The target was an HPF/RaiA family ribosome-associated protein from a Phycisphaeraceae bacterium. The site, approached here by a nanobody, lay mainly along one helix, with the N-terminal strand and a second helix at its edges.

Target sequence: MKINVRSRTSQVTPSIREWAERRVLFALGQFSARLRVVHVCLSDENGPKGGADQRCLMEARMTPGRGVVAEDRDPDLYAAVSRAAERLGRRVREGLDRERSARRAAPSHRGSRRSGATP

Starting nanobody: EVQLVESGGGLVQPGGSLRLSCTTSTSLSRLYLVGWYRQAPGKQRELVASIFRSGPPLYADSMKGRFTISRDNARNTVFLEMNNLTTEDTAVYYCNAFLLTSGGRIEAYWGQGTQVTVSS

Predicted complex (target, then binder):
């Protein structure tokens, strides 16, 4: 998979880029075979007033499957990134679990046994 | 192409300690990330800890304070020190690593796993 980090409101520092990459791999690394790319979009939602919310929006593009989106906000951008990554990881896992359950319900799964025979 | 070999698993009593090792076939400096996952019987694989080429390691919240990930670059080895073990820590522990390829893709490699059993 690839990880792309961008900001709508400022330059992406090496520090926040590295943090975002680490948090994404920490949360999603086990799903890497199902991920094509994770887009991370950062923005300062406060403008001139300051102090309110830093925003992190993440999109995991699956292969195969639909994209998964998560976001979070915090006055501390590093915290917003951390929680967005955790939320994205949970949503990716939930999507994969739903996919697994749908396959189990299909008629072709009717004959699955532990005897080891495969049709 | 990258091979990972786990060792150090075994049987231990509750409250005991184990040190897992993951030896890599390439220099740790070439690996973007090395981590430990575990899978208990009937459960999904879950992250335990990760160590990066630079910066501090990260731990799953449930592992904080009991587990320590570290590395020895000279021996191409990453360690997981597990303390105050309980029966809930019984699982197969897997080493995992990520290599950045020339195309900018991050490729994952997995070890075969090492069994940890915590039983009185």
């Amino acid at each position: 998979m690839k990880i792309n980090v961008r900001s709508r409101t400022s330059q992406v520092t090496p520090s926040i880029r590295e943090w975002a990459e680490r948090r994404v791999l920490f949360a999603l690394g086990q799903f890497s075979a199902r991920l094509r790319v994770v887009h991370v979009c950062l923005s300062d939602e406060n403008g001139p007033k300051g102090g309110a919310d830093q925003r992190c929006l993440m999109e995991a593009r699956m292969t195969p499957g639909r994209g998964v989106v998560a976001e979070d906000r915090d006055p501390d951008l590093y915290a917003a990134v951390s929680r967005a990554a955790e939320r994205l990881g949970r949503r990716v896992r939930e999507g994969l679990d739903r996919e697994r359950s749908a396959r189990r319900a299909a008629p072709s799964h009717r004959g699955s046994r532990r005897s080891g025979a495969t049709p | 192409e990258v091979q990972l070999v786990e060792s150090g698993g075994g049987l231990v009593q509750p409250g005991g300690s184990l040190r897992l090792s993951c030896t890599t076939s390439t220099s740790l400096s070439r690996l973007y990330l090395v981590g430990w996952y575990r899978q208990a019987p009937g459960k999904q694989r879950e992250l335990v800890a990760s160590i990066f080429r630079s910066g501090p390691p990260l731990y799953a919240d449930s592992m904080k304070g009991r587990f320590t990930i570290s590395r020895d670059n000279a021996r191409n080895t990453v360690f997981l020190e597990m303390n105050n073990l309980t029966t809930e820590d019984t699982a197969v522990y897997y080493c995992n690593a990520f290599l950045l390829t020339s195309g900018g893709r991050i490729e994952a490699y997995w070890g075969q796993g090492t069994q940890v059993t915590v039983s009185s």

However plausible, the structures and binding effects here were all computed rather than measured. Every change was to the nanobody, made on the running best.

The first candidate carried Phe98→Leu, at a CDR3 position resting against target Gly29. Its predicted affinity rose above that of the starting design, and the change was kept. Leucine held on to Gly29 and also reached target Leu25, while binder Ile106 gained contact with target Met1. A branched aliphatic side chain probably fitted this patch better than a flat ring.

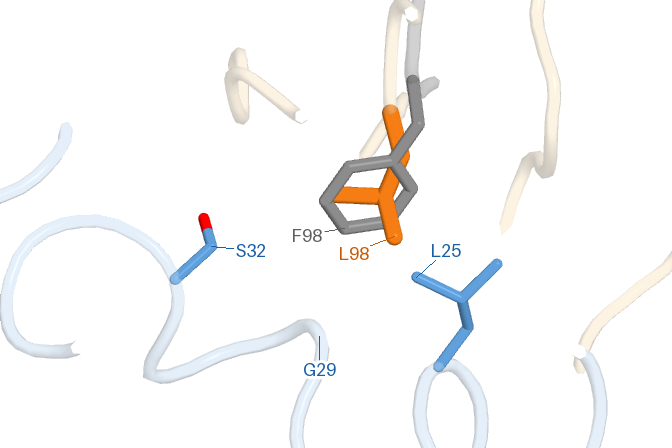
Phe98→Leu beside target Leu25, Gly29 and Ser32, with the old side chain gray, the new one orange and target residues blue. Here and below, any dashes link polar atoms that lie close in one sampled model; only those that persist from model to model count as bonds in the text.

Leu33→Ile/Arg105→Pro replaced residues lying against target Leu25 and Lys2, respectively. The modelled result was a loss of binding, so the pair was dropped. Ile33 still met Leu25, but Pro105 only grazed the target, and binder Leu98 lost its contacts. Proline may have bent CDR3 out of position, though it was not tested alone.

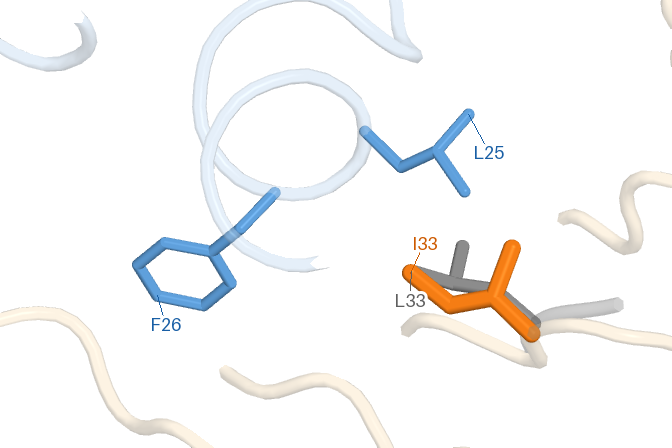
Leu33→Ile with target Leu25 and Phe26.

Next came Tyr32→Phe/Ser50→Asn/Tyr59→Phe. Tyr32 had hydrogen-bonded to target Glu21 and leaned on Leu25, while Ser50 and, faintly, Tyr59 touched target Phe26. Predicted binding got worse, and the running best stood. The Glu21 bond vanished with the hydroxyl, and binder Ile106 loosened against target Met1, but the contacts did not single out a cause.

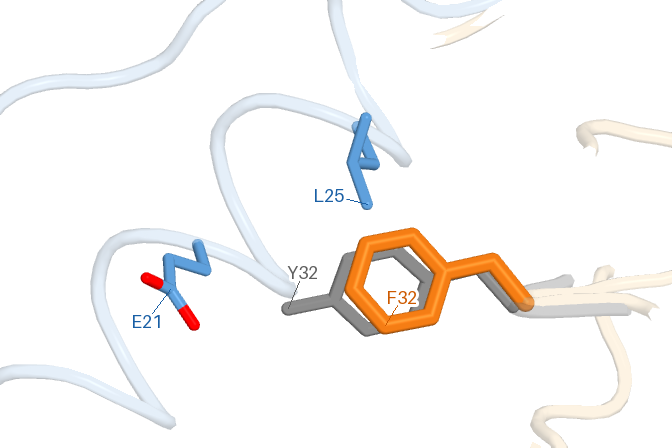
Tyr32→Phe with target Glu21 and Leu25.

Ser50→Ala/Phe52→Val altered CDR2 residues touching target Phe26 and Arg22, respectively. The computed verdict was a decline from the running best, and neither was kept. Both new residues retained those partners, while binder Leu58 shifted from target Arg23 to Arg22. Valine plausibly covered less of the helix than the ring had.

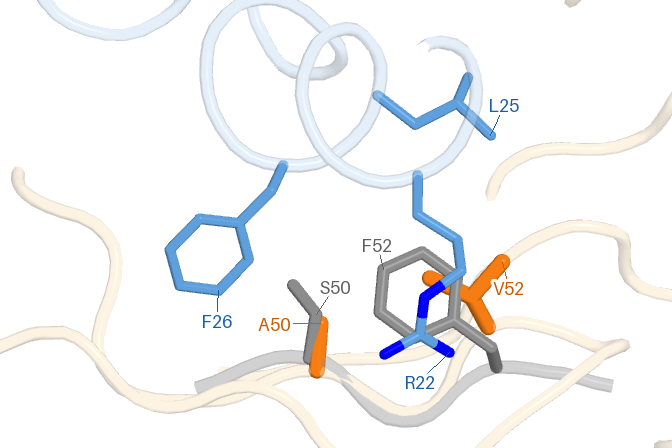
Ser50→Ala/Phe52→Val with target Arg22, Leu25 and Phe26.

In Leu58→Met/Gly103→Ser, the leucine had sat against target Arg23 and Phe26, and the glycine had brushed target Lys2. This variant's expected affinity climbed above the running best, so both changes were carried forward. The new residues had the same partners, and binder Leu33 eased off target Leu25. Flexible methionine may have fitted more snugly, but the contacts left the gain unexplained.

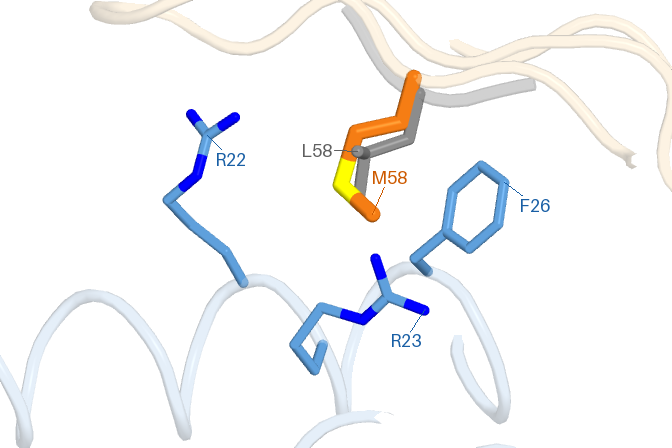
Leu58→Met with target Arg22, Arg23 and Phe26.

Tyr59→Phe/Gly104→Pro/Ile106→Asn changed two marginal residues along with Ile106, which had nestled among target Met1, Ile3 and Leu25 and shared a backbone hydrogen bond with Met1. Taking these on brought a large predicted loss of binding, and they were discarded. Pro104 now bonded to Met1's backbone, but Asn106 scarcely reached the target, and binder Leu98 lost its contacts. Putting a polar amide in a hydrophobic cluster was the likeliest problem.

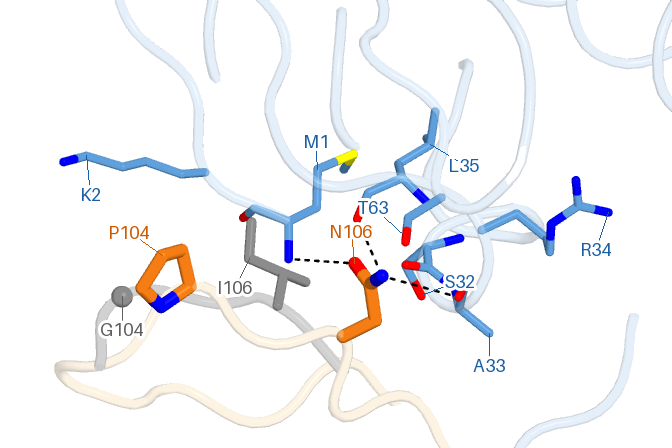
Gly104→Pro/Ile106→Asn near target Met1, Lys2 and Ala33, with the old binder laid onto the new pose.

Arg105→Glu reversed the charge of a residue lying along target Lys2. Modelled binding stayed about where it was, as did the running best. Glutamate formed a salt bridge with Lys2 and a hydrogen bond to the backbone of target Met1. The cost of stripping water from the charged groups may have offset these gains.

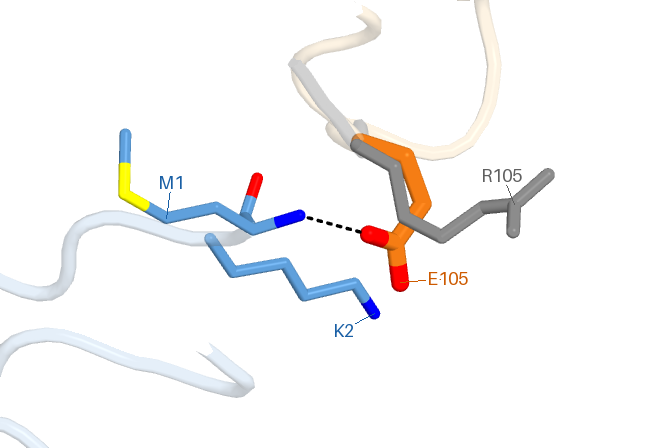
Arg105→Glu with target Met1 and Lys2.

Leu100→Arg changed a CDR3 residue with no lasting target contact. The prediction was no real departure from the running best, and leucine stayed. Arginine made a salt bridge with target Glu21, while binder Ile106 lost target Ile3. An exposed ion pair was probably worth little here.

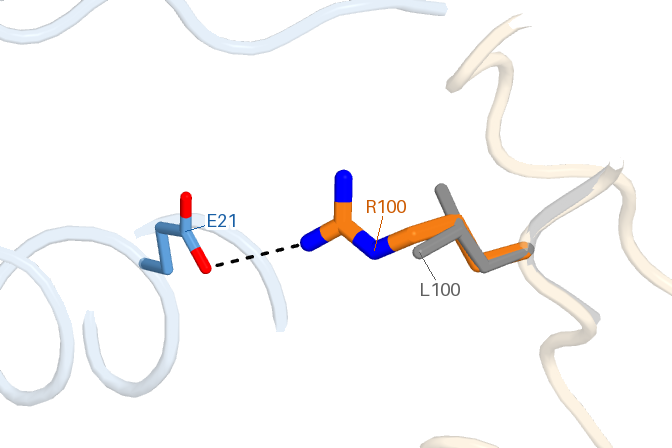
Leu100→Arg with target Glu21.

Ile106→Ser replaced only the side chain tucked among target Met1, Ile3 and Leu25. The variant's predicted affinity sank far below the running best, and it was rejected. Serine kept the backbone hydrogen bond to Met1 and even added one from its side chain, but the nonpolar contacts disappeared. Hydrogen bonding apparently could not substitute for buried hydrophobic surface.

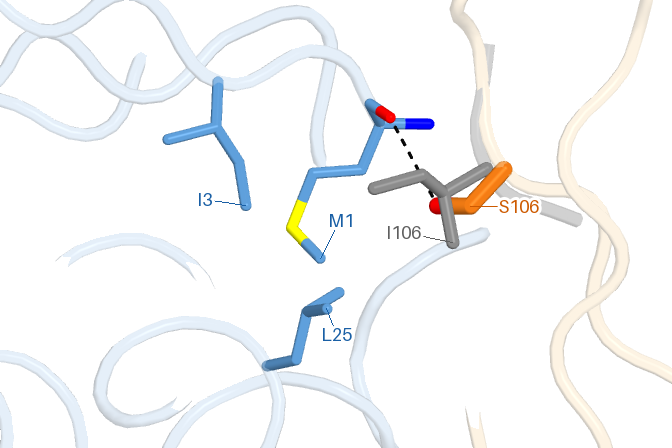
Ile106→Ser with target Met1, Ile3 and Leu25.

Tyr32→Ser/Phe52→Ile/Pro56→Val replaced the tyrosine at target Glu21 and Leu25, plus two partners of target Arg22. The computed result was a large loss of binding, so none was adopted. Ile52 touched target Arg22 and Phe26, but binder positions 54 and 56 lost their backbone hydrogen bonds to Arg22, and binder Leu47 left Phe26. Removing both the ring and the rigid proline may have reshaped CDR2.

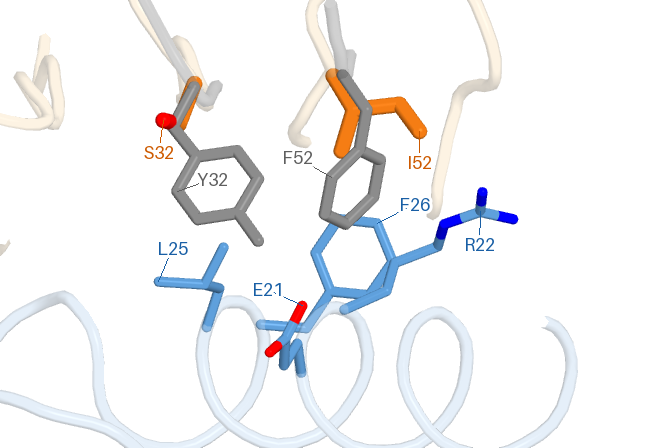
Tyr32→Ser/Phe52→Ile with target Glu21, Arg22, Leu25 and Phe26.

Tyr32→Ser/Leu33→Ser paired the same tyrosine change with one at its neighbour, which by then only skimmed target Leu25. Predicted binding got better, making this the running best. Neither serine engaged the target much, but binder Phe52 gained target Phe26 and binder Met58 gained target Trp19. Smaller CDR1 side chains perhaps let CDR2 settle closer, and the Glu21 bond appeared dispensable.

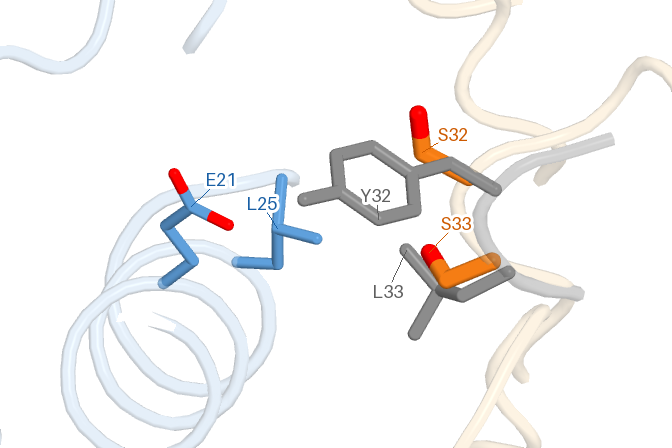
Tyr32→Ser/Leu33→Ser with target Glu21 and Leu25.

Ser32→Val/Arg105→Glu changed binder residues in only glancing contact, the first with target Leu25 and the second with target Met1, Lys2, Leu35 and Arg36. The affinity forecast was essentially unchanged, and the pair was set aside. Valine settled against Leu25, and glutamate engaged Lys2 and the Met1 backbone, seemingly without net benefit.

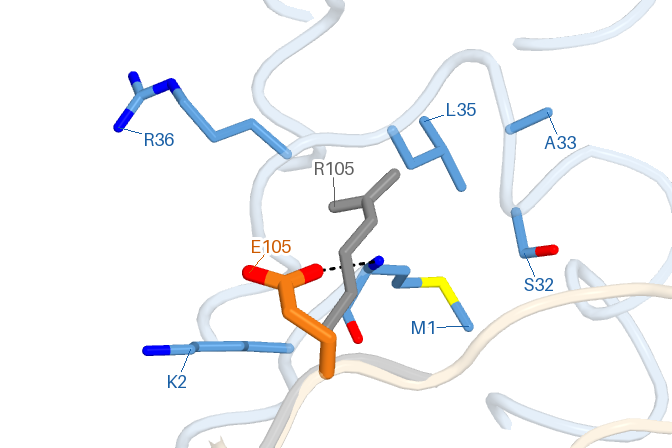
Arg105→Glu with target Met1, Lys2, Leu35 and Arg36.

In Ser33→Met/Arg105→Glu/Ala108→Gly, Ser33 had lacked a steady partner, Arg105 had the same light contacts, and Ala108 had grazed target Gly29 and Ser32. Modelled affinity rose above the running best, and all three were kept. Met33 reached target Leu25, Glu105 bonded as before, and the Gly108 backbone hydrogen-bonded to target Ser32. Binder Tyr37 also regained its bond to the backbone of target Gln30. Since glutamate had looked neutral earlier, the other two changes were likelier contributors, though neither was isolated.

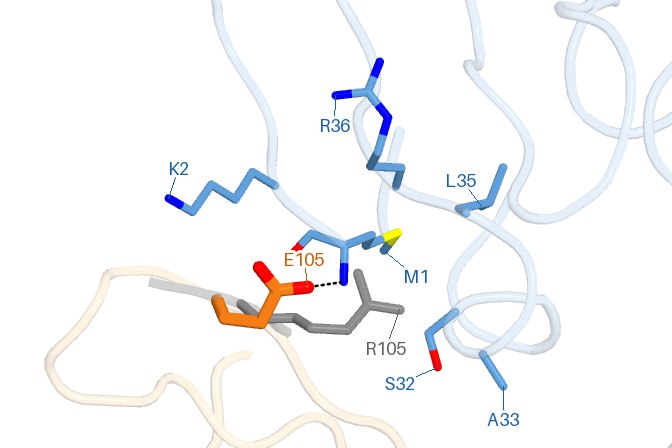
Arg105→Glu with target Met1, Lys2 and Ser32.

Met33→Phe/Asn96→Leu replaced the methionine on target Leu25 and an asparagine at the fringe of target Gly29 and Gln30. The expected result was no appreciable change in binding, so the running best stood. Phe33 held Leu25 and Leu96 met Gly29, but binder Tyr37 lost its hydrogen bond and CDR2 shed contacts with target Trp19 and Phe26. Gains and losses probably cancelled.

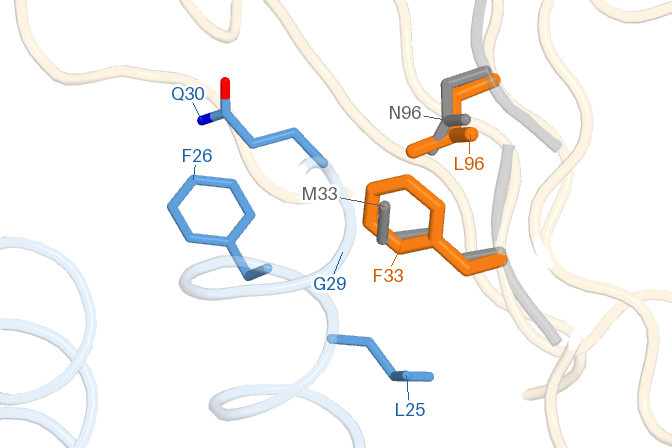
Met33→Phe/Asn96→Leu with target Leu25, Phe26, Gly29 and Gln30.

Phe52→Thr/Asn96→Ile/Leu98→Trp changed that asparagine, the ring on target Arg22 and Phe26, and the leucine on target Leu25 and Gly29. Computed binding got much worse, and the candidate was dropped. Thr52 lost Phe26, Ile96 found no stable partner, and Trp98 traded Leu25 for target Ser32. Tryptophan may have been too bulky and threonine too small and polar.

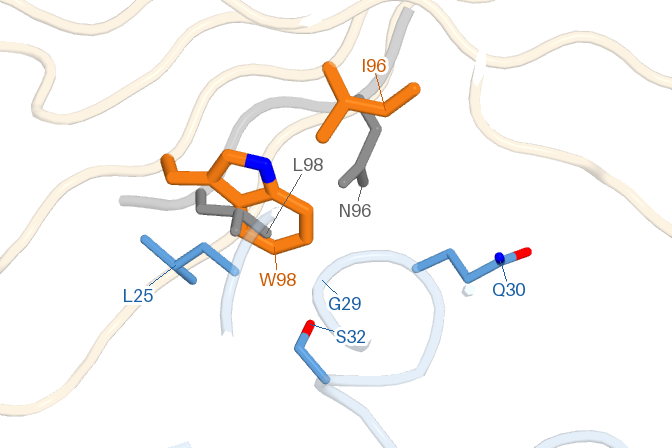
Asn96→Ile/Leu98→Trp with target Leu25, Gly29, Gln30 and Ser32.

Met58→Leu/Leu98→Ser changed the same leucine and a methionine spanning target Trp19, Arg22, Arg23 and Phe26. The prediction was a decline from the running best, and neither was retained. Leu58 reached only Arg23 and Phe26, and Ser98 merely brushed target Leu25. Thinner hydrophobic coverage at both spots was the likely reason.

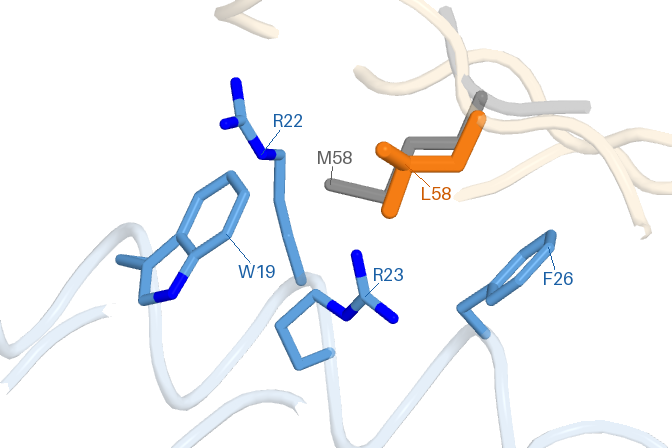
Met58→Leu with target Trp19, Arg22, Arg23 and Phe26.

The overall best was therefore the candidate that added Ser33→Met/Arg105→Glu/Ala108→Gly. Relative to the start it carried Tyr32→Ser/Leu33→Met/Leu58→Met/Phe98→Leu/Gly103→Ser/Arg105→Glu/Ala108→Gly, and it was predicted to bind far better, with a confidently modelled interface.

Final nanobody: EVQLVESGGGLVQPGGSLRLSCTTSTSLSRLSMVGWYRQAPGKQRELVASIFRSGPPMYADSMKGRFTISRDNARNTVFLEMNNLTTEDTAVYYCNALLLTSSGEIEGYWGQGTQVTVSS

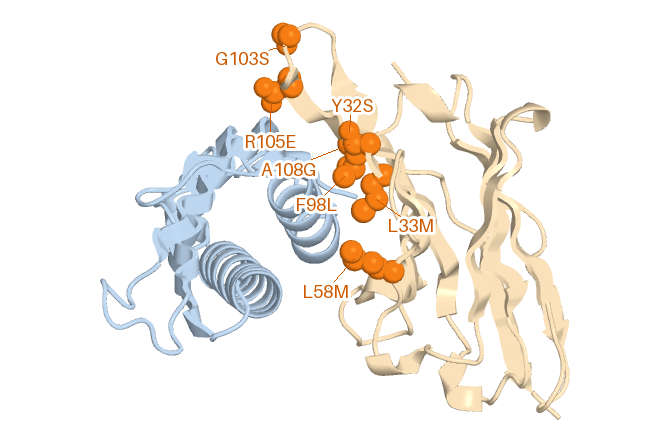
The whole final complex, with the target pale blue, the binder pale orange and side chains that differ from the start as orange spheres.

For this target, the predictions favored well-fitted hydrophobic coverage. The clearest cases were binder Ile106, among target Met1, Ile3 and Leu25, and a medium-sized aliphatic residue at binder position 98, over target Leu25 and Gly29. Less directly, they favored an aromatic ring at binder position 52 and a long, flexible side chain at 58 to cover the target's helix from Trp19 to Phe26. Small residues at binder positions 32 and 108 accompanied predicted gains, while framework Tyr37, Gln44, Arg45 and Trp110 held the edge formed by target Gln30, Arg93 and Asp97.

New salt bridges earned no clear predicted benefit. Above all, the predictions argued against a polar side chain at binder position 106. On the evidence of combined changes, they also disfavored serine or tryptophan at 98, replacing Phe52 or Pro56, and adding proline at 104 or 105.